The target is Cmr5, a CRISPR type III-B/RAMP module-associated protein from Pusillimonas noertemannii.

Target sequence: MRFPFNQTTITQRAQRAYLQKAEKAMNQVLSRAEAKAADPVDIARADPNYNSLRDVLDAALLQAQGGKGAERHAKGDPFESQRMQSISRLLGSERGMAYQACKKVAEGLDLPTHQARVKELLGAINYIAGIVIYLEADQKGD

Starting binder, the first template: DDDDDDAREKYKEIIEKLAAIFSSEGVDDDDAEIVYVALKDYFDNHNFSEDIAKKLYKTIGKLL

Predicted starting complex, target first:
Amino acid sequence: MRFPFNQTTITQRAQRAYLQKAEKAMNQVLSRAEAKAADPVDIARADPNYNSLRDVLDAALLQAQGGKGAERHAKGDPFESQRMQSISRLLGSERGMAYQACKKVAEGLDLPTHQARVKELLGAINYIAGIVIYLEADQKGD
Amino acid sequence: DDDDDDAREKYKEIIEKLAAIFSSEGVDDDDAEIVYVALKDYFDNHNFSEDIAKKLYKTIGKLL
């Protein structure tokens, strides 16, 4: 019944280290206070304990930017992401994006190569991000 | 009958806007699946007559 000690201890230490680093980063920003208030997103992006998560999210972003759209840099959106939002907003439902995310996870892990599996999972991440974008826009429109 | 007129206006709006979304490139199977899943959820939340819903599905199928 016992989990390996290193897994539990590593998780607790990672959380404490994150909080300590966030406090230190905040203090450094405040000591430079004449310039500008710290953006919480910039502080979170500086945390080296989350580099691998950042790398995955950056890869998903780059994949979305290089999607099927012919106008991939015109509005800062990849064509595929614009279509998923436009369809979803027109029909008032995030469920199409949710279906696609679930399908890509379920089927993507069965693909024969590492590269194909990762590509599908990054696509699933982008559909989930699309759902969040939709929900945030719906809340503001209310 | 007032519901039918509202549904016909929404029918036209959906068709025109979907055509605009897909106007510059072909239809991707993933995008088509988003349309059909979202369209089903749309019908569950709106009172379309069965006849108008069938026509909308057929017209969207030709577009996709």

Every structure and every effect described here is computed: a structure prediction model scores the interface, and nothing has been measured.

Does combining L18→N, E25→R, E33→D and V35→T tend to improve or spoil predicted binding to the target? It is predicted to spoil it, so the template stays as it is. In that template, binder L18 on the first helix lies against target L90, and E25 in the following loop holds target R83 through its backbone. On the second helix, E33 meets target Y99, Q100 and K103, while V35 touches I87. The model finds no reliable placement for the variant, so its new contacts cannot be read. One plausible cost is L18→N, which puts a polar amide beside an oily leucine, but the four substitutions are not separated.

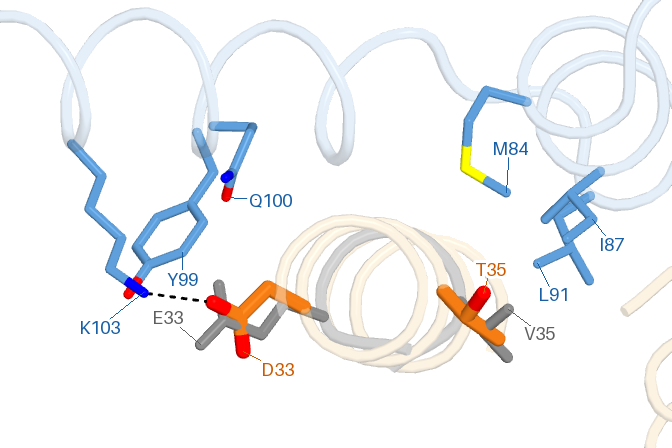
Close-up of E33→D and V35→T, with the old side chains in gray, the new ones in orange, and target residues including I87, Y99, Q100 and K103 in blue. In every panel, a dashed line is a polar contact in that particular model; only those that persist from model to model count as bonds in the text.

Do F22→D, E25→D, D30→E and E33→Y together hurt the binder's predicted binding? Yes, and by a large margin; none is kept. Binder F22, near the end of the first helix, covers target R83 and I87. D30, at the start of the second helix, pairs with target K104 and bonds to Q100 through its backbone, and E33 forms a salt bridge with K103. None of this can be traced in the variant, because its predicted placement is unreliable. F22→D may be costly, since it swaps a greasy ring for a charge next to I87. The group as a whole carries the result.

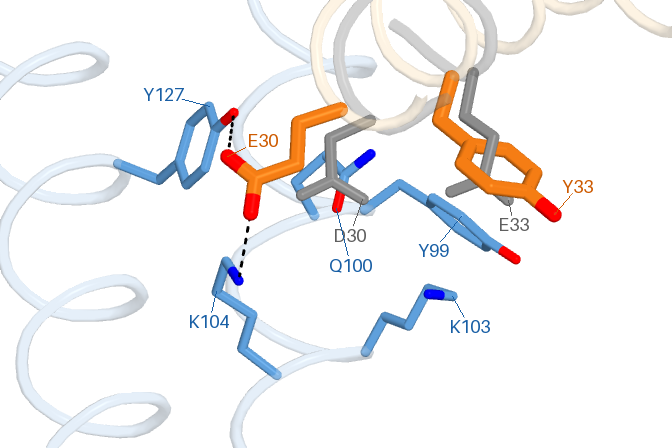
Close-up of D30→E and E33→Y, with target residues Y99, Q100, K103, K104 and Y127.

Summarise the predicted binding consequence of the K17→Y, D41→N variant. Binding is expected to be greatly reduced, and the template stands. Binder K17, on the first helix, rests along target L90. D41, on the second helix, hydrogen-bonds to target S93 and also lies against R95. The model cannot dock the variant with any certainty. Asparagine is close to aspartate in size but has no negative charge to offer R95, which may contribute. K17→Y could equally be responsible.

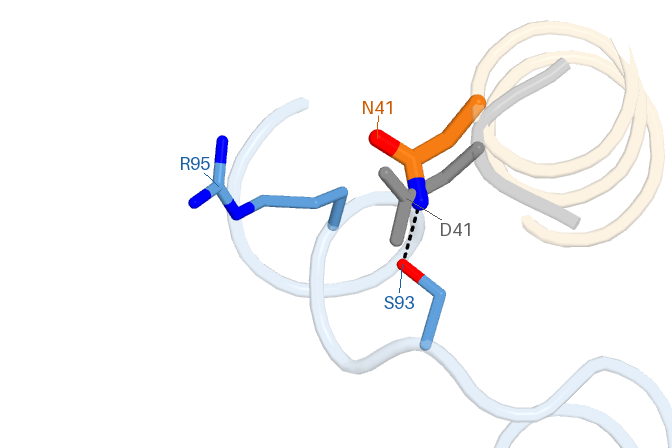
Close-up of D41→N, with target residues S93 and R95.

Determine whether predicted binding rises after D30→E, E33→D and V35→T. Yes, it plainly rises, and all three substitutions enter the template. E30 keeps the salt bridge to target K104 and gains contact and a hydrogen bond with Y127, though the old backbone bond to Q100 goes. D33 keeps everything E33 had: Y99, Q100 and the salt bridge to K103. T35 makes only marginal contact with I87 and L91, and F22 lets go of R83. Glutamate's extra length probably helps it serve K104 and Y127 together. E33→D and V35→T also appeared in the first variant, so they do not guarantee a gain in other company.

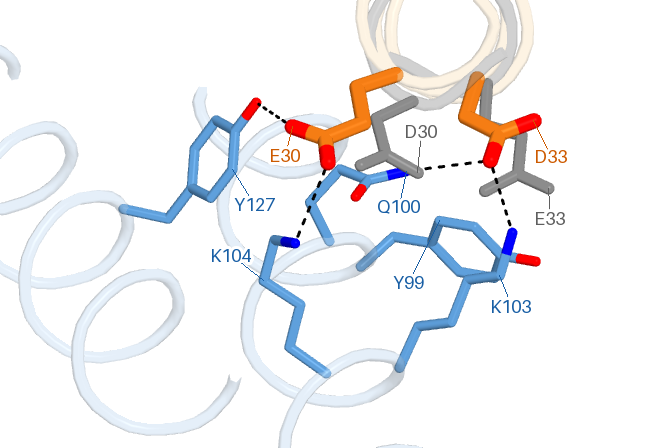
Close-up of D30→E and E33→D, with target residues Y99, Q100, K103, K104 and Y127.

Would I21→N, S24→I, E25→D and V37→Y be a step backward for this binder? Yes, predicted binding worsens greatly, and the template is unchanged. Binder I21, on the first helix, sits among target R83, S86 and I87. In the loop, S24 hydrogen-bonds to target K75, and E25 lies against R72 and K75. V37, on the second helix, nestles against R95, G96 and Y99. The variant has no dependable modelled placement. I21→N probably hurts by setting a polar group against oily I87, but the other three changes cannot be cleared.

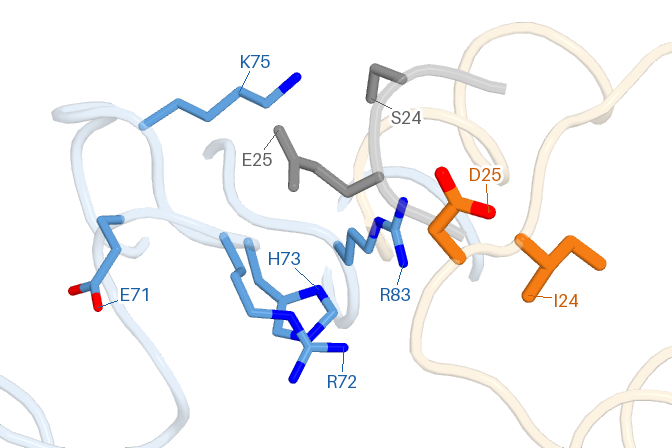
Close-up of S24→I and E25→D, the variant laid onto the earlier design's pose, with target residues E71, R72, H73, K75 and R83.

Are E30→K, A38→E and L39→F likely to strengthen binding? No, the prediction is a much weaker binder, and nothing is carried forward. E30 is the residue that pairs with target K104 and bonds to Y127. Farther along the second helix, A38 and L39 both lie against target L91. The model loses its grip on where the variant sits. E30→K turns an attraction to K104 into a repulsion between like charges, a likely part of the loss. The changes beside L91 may add to it.

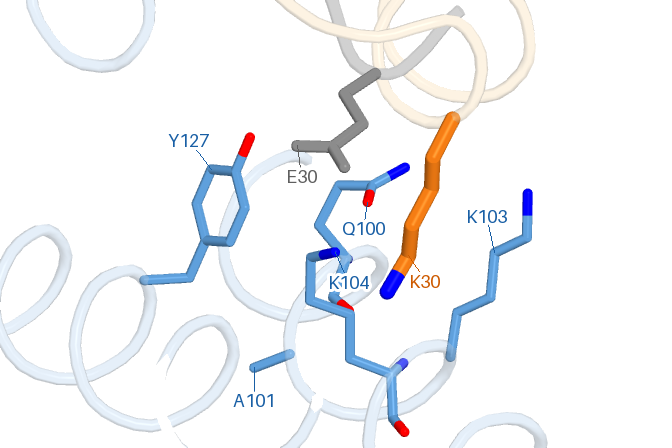
Close-up of E30→K, the variant laid onto the earlier design's pose, with target residues Q100, A101, K103, K104 and Y127.

Do I14→M, E30→V, D31→E and A38→I tend to improve or spoil predicted binding? They are predicted to spoil it badly, so the template keeps its original residues. Binder I14 and A38 approach target L91 from the first and second helices. E30 engages K104 and Y127, and D31 next door forms a salt bridge with target R83. The variant's position on the target is too uncertain to interpret. Valine at 30 has no charge for K104, which may matter. D31→E at least preserves the charge, but its own effect is hidden in the group.

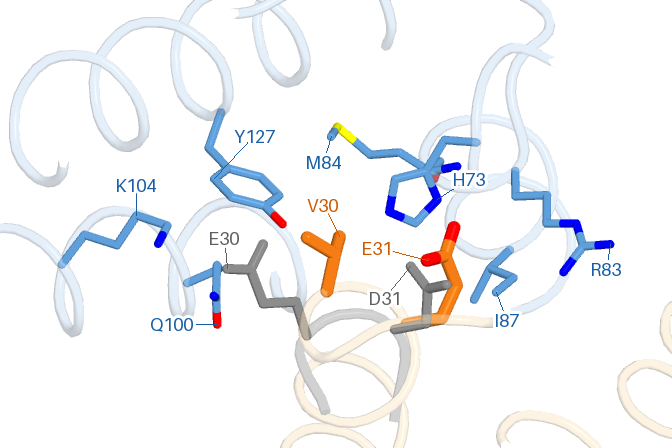
Close-up of E30→V and D31→E, with target residues including R83, I87, Q100, K104 and Y127.

Do F22→L and G26→P hurt the binder's predicted binding? No, they help plainly, and both join the template. L22 gives up the ring's contact with target I87 but gains a backbone hydrogen bond to R83. P26, in the loop, keeps its backbone bond to R83 and adds one to R72. Around them, I14 and I21 reach target L90, E25 forms a backbone bond to R83, and I21 loses its side contact with R83. Proline's ring restricts the backbone, which may steady the loop in a useful shape. The two substitutions are not tested apart.

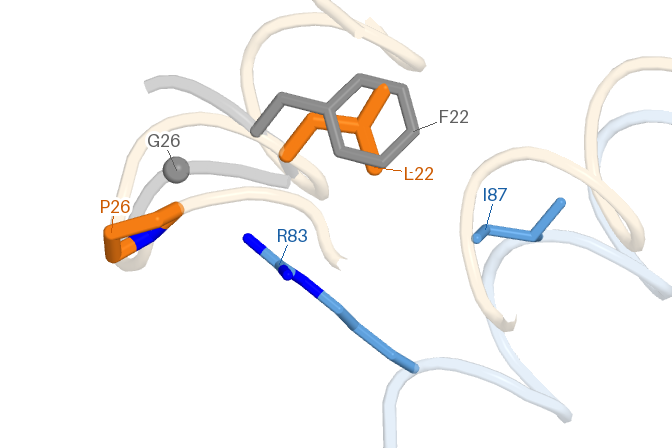
Close-up of F22→L and G26→P, with target residues R83 and I87.

Summarise the predicted binding consequence of the P26→A, A38→N variant. Binding is expected to be reduced, and the template is retained. Curiously, N38 gains on paper: it still touches target L91, and it adds hydrogen bonds to S93 and to the backbone of S93 and G96. Elsewhere, A26 keeps its backbone bond to R83 but loses the one to R72, I14 leaves L91, and E30 loses a salt bridge to K68. The new polar bonds evidently do not make up for the rest in the model. The contacts do not show which substitution is to blame.

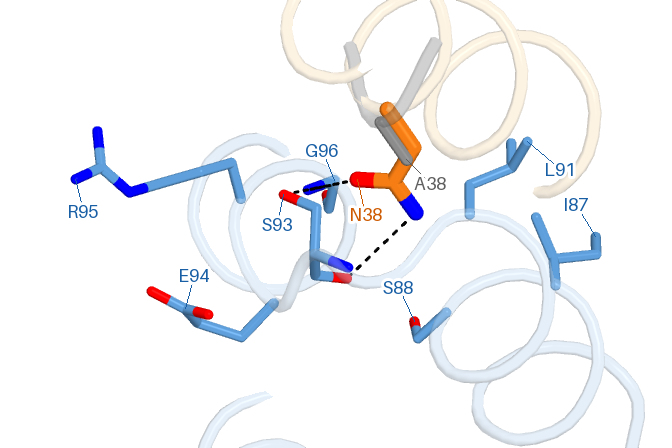
Close-up of A38→N, with target residues including L91, S93, R95 and G96.

Determine whether predicted binding rises after P26→Q, D28→Q and E30→Y. No, it falls, and the template holds. Q26 keeps the backbone bond to target R83 but not the one to R72. D28, a loop residue with salt bridges to target K68 and R72, becomes a glutamine with no lasting contact. Y30 still lies against Q100 but loses Y127 and the salt bridges to K68 and K104. Losing the negative charge at 30, in front of two lysines, is a reasonable suspect, though all three changes arrive together.

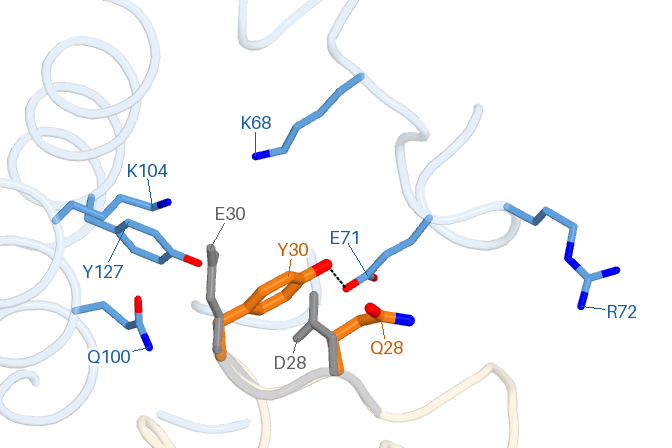
Close-up of D28→Q and E30→Y, with target residues K68, E71, R72, Q100, K104 and Y127.

Would I21→Y, E30→F and V37→N be a step backward? Yes, a large one by prediction, and the template is untouched. In the template, I21 is lodged against target S86, I87 and L90, E30 faces K68, K104 and Y127, and V37 fits against R95, G96 and Y99. No trustworthy arrangement emerges for the variant. Phenylalanine is aromatic but uncharged, so it cannot replace E30's salt bridges. That may explain part of the drop, with the changes at 21 and 37 still in question.

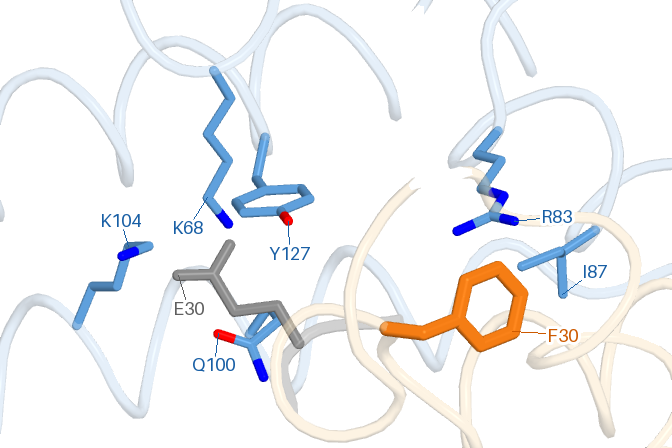
Close-up of E30→F, the variant laid onto the earlier design's pose, with target residues K68, R83, I87, Q100, K104 and Y127.

Are I21→V, D31→K, D33→E and Y42→H likely to strengthen binding? No, they are predicted to weaken it severely, and none is adopted. I21 fills a spot by target I87 and L90, D31 forms a salt bridge with R83, D33 serves Y99, Q100 and K103, and Y42, late in the second helix, lies on L91. The variant cannot be positioned with any assurance. D31→K sets a positive charge facing target R83, a likely source of repulsion. The milder I21→V and D33→E cannot be judged separately.

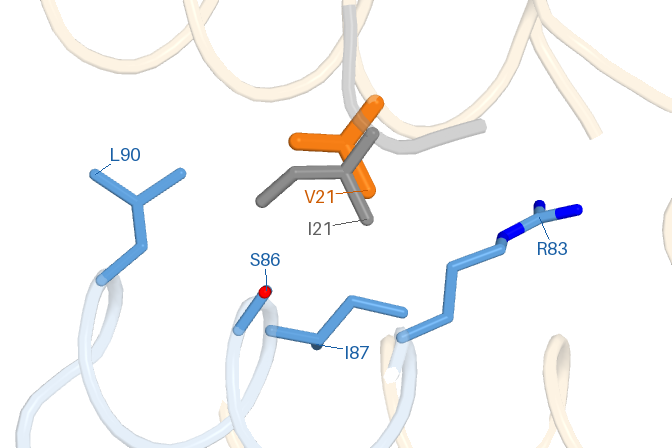
Close-up of I21→V, with target residues R83, S86, I87 and L90.

Do D31→Y, A38→F and L39→F tend to improve or spoil predicted binding? They are predicted to spoil it heavily, so the template remains. D31 loses the charge that pairs with target R83, while A38 and L39 are the neighbors that meet target L91. The modelled placement is again unreliable. Phenylalanine is far bulkier than alanine, so A38→F may crowd the space beside L91. Nothing here separates that from the lost charge.

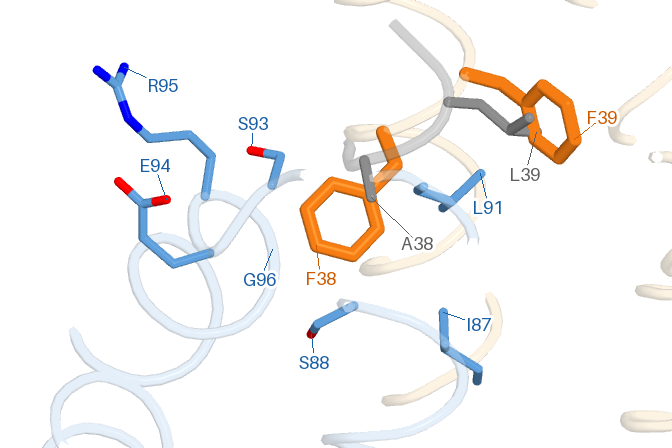
Close-up of A38→F and L39→F, with target residues including I87, L91, S93, R95 and G96.

Do I14→V, E25→Y and D28→F hurt the binder's predicted binding? No, they plainly help, and all three are carried forward. Y25 lies against target H73 and R83 and keeps its backbone bond to R83, though E25's contact with R72 goes. F28 gives up the salt bridges to K68 and R72 but still touches R72. V14 has only light contact with L90 and L91, and E30 loses its hydrogen bond to Y127. Tyrosine's broad ring probably offers R83 and H73 more surface than glutamate did. The gain belongs to the group.

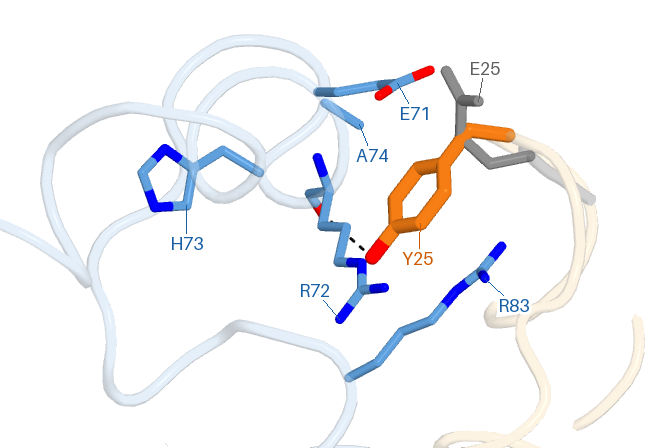
Close-up of E25→Y, with target residues E71, R72, H73, A74 and R83.

Summarise the predicted binding consequence of the E13→Y, L22→F, F28→S, I60→V variant. Binding is expected to be plainly enhanced, and all four substitutions enter the template. Y13, on the first helix, now meets target L90, where E13 touched nothing. F22, back to the starting residue, covers R83 and I87. S28 has only faint contact with R83, and position 60, on the third helix, touches no target residue before or after. Y25 also gains E71, and E30 regains its bond to Y127, while I21 leaves L90. The added aromatic surface at 13 and 22 may account for some of the gain.

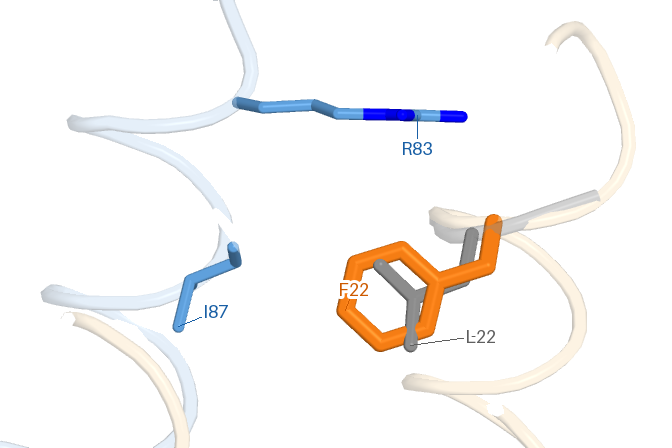
Close-up of L22→F, with target residues R83 and I87.

Determine whether predicted binding rises after P26→V, V27→S, I34→M and Y42→Q. No, it falls steeply, and the template stays. P26 bonds to target R83 through its backbone, and V27 beside it grazes the same residue. I34, in the middle of the second helix, is surrounded by target M84, I87, G96, Q100 and Y127, while Y42 covers L91. The model offers no secure placement for the variant. Y42→Q replaces an aromatic ring with a polar amide beside an oily leucine, which may be harmful. The other changes remain possible causes.

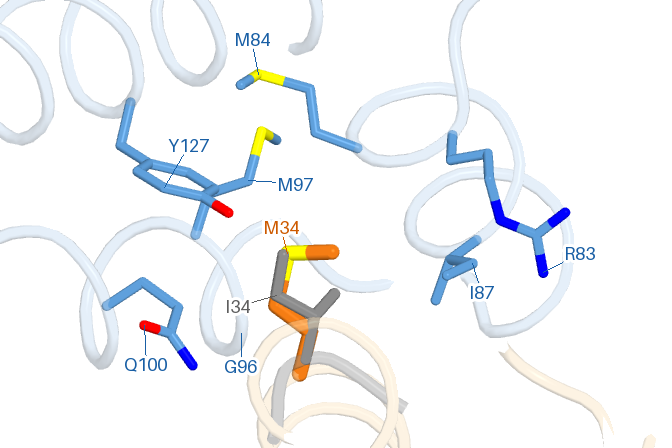
Close-up of I34→M, with target residues including M84, I87, G96, Q100 and Y127.

Would V14→L and Y25→F be a step backward for this binder? Yes, predicted binding worsens, and V14 and Y25 stay. The local contacts would not suggest it: L14 reaches target L90 as well as L91, and F25 keeps E71, A74, R83 and the backbone bond while adding H73. The one listed loss is at a distance, where D41 no longer forms a salt bridge with target R95. That may contribute, but the contacts do not really explain the result.

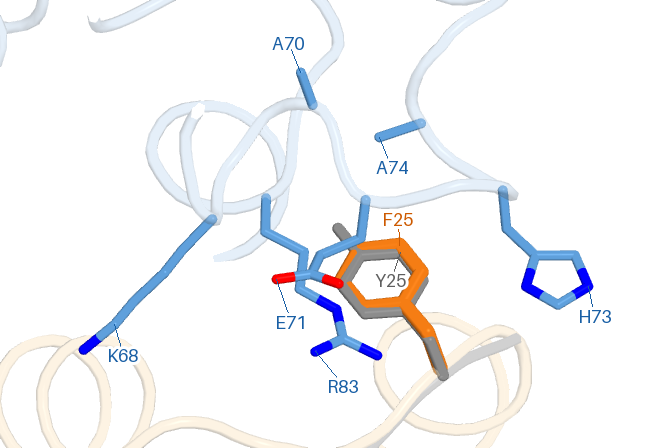
Close-up of Y25→F, with target residues K68, A70, E71, H73, A74 and R83.

Are Y25→D, E30→R and D41→G likely to strengthen binding? No, the prediction is a far weaker binder, and the template keeps its own residues. D25 keeps the backbone bond to target R83 but loses the ring's contacts with E71, A74 and R83. R30 still lies against Q100 and Y127, without the hydrogen bond to Y127 or the salt bridge to K104. G41 has no side chain to reach S93 or R95, and touches neither. Placing a positive charge near K104 is probably part of the harm, alongside the other two losses.

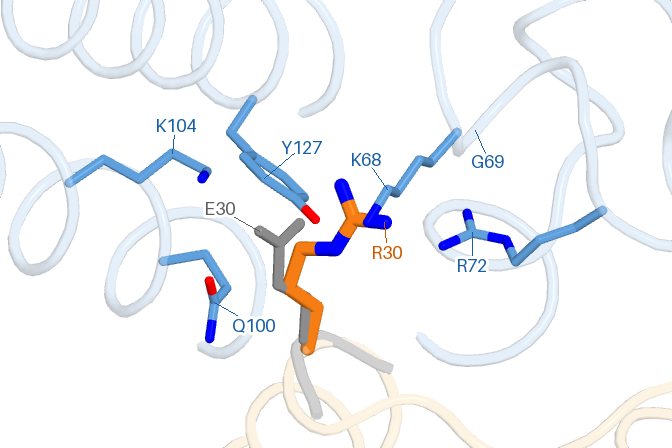
Close-up of E30→R, with target residues K68, G69, R72, Q100, K104 and Y127.

The best design is therefore the template that E13→Y, L22→F, F28→S and I60→V completed. It is predicted to bind far better than the starting binder, from which it differs by E13→Y, I14→V, E25→Y, G26→P, D28→S, D30→E, E33→D, V35→T and I60→V.

Final binder sequence: DDDDDDAREKYKYVIEKLAAIFSSYPVSDEDADITYVALKDYFDNHNFSEDIAKKLYKTVGKLL

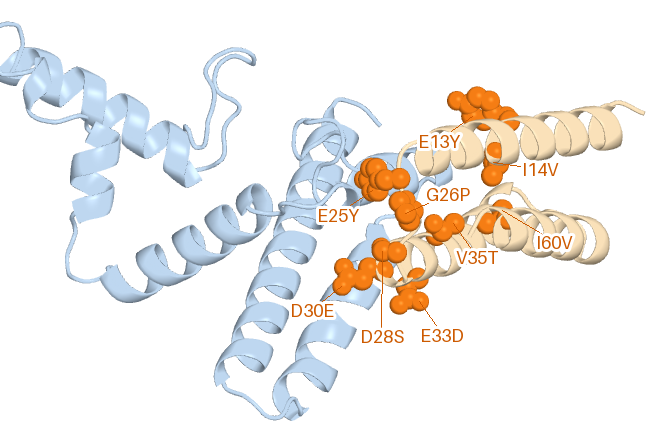
The whole final complex, with the target in pale blue, the binder in pale orange, and the side chains that differ from the start as orange spheres.

What does this target want from a binder? The predictions favor acids along the second helix, facing the target's basic residues: glutamate at 30 for K104, aspartate at 31 for R83, aspartate at 33 for K103, and aspartate at 41 for S93 and R95. Every variant that removes or reverses one of these charges is predicted to do worse, though always alongside other changes. Keeping the charge is not sufficient either, since D31→E and D33→E both sit in losing groups.

Around the target's oily residues, the predictions favor snug, mostly oily side chains. I21 and I34 fit around I87, V37 lies by G96 and Y99, and A38, L39 and Y42 gather at L91. No replacement tried at these positions appears in an improved design. Polar groups and added bulk are best avoided there, with the caution that no such change was tested alone. L18 and K17, both against L90, are also best left alone on the present evidence. Position 22 accepts phenylalanine or leucine, but aspartate appears only in a losing group.

In the loop, tyrosine at 25 and proline at 26 are favored near R83. Arginine, aspartate and phenylalanine at 25 all belong to losing variants, as do alanine, glutamine and valine at 26. Position 28 looks more forgiving, since aspartate, phenylalanine and serine each appear in a design that was carried forward. On the first helix, tyrosine at 13 and valine at 14 suit the L90 and L91 surface in the final design, but their separate contributions remain unknown.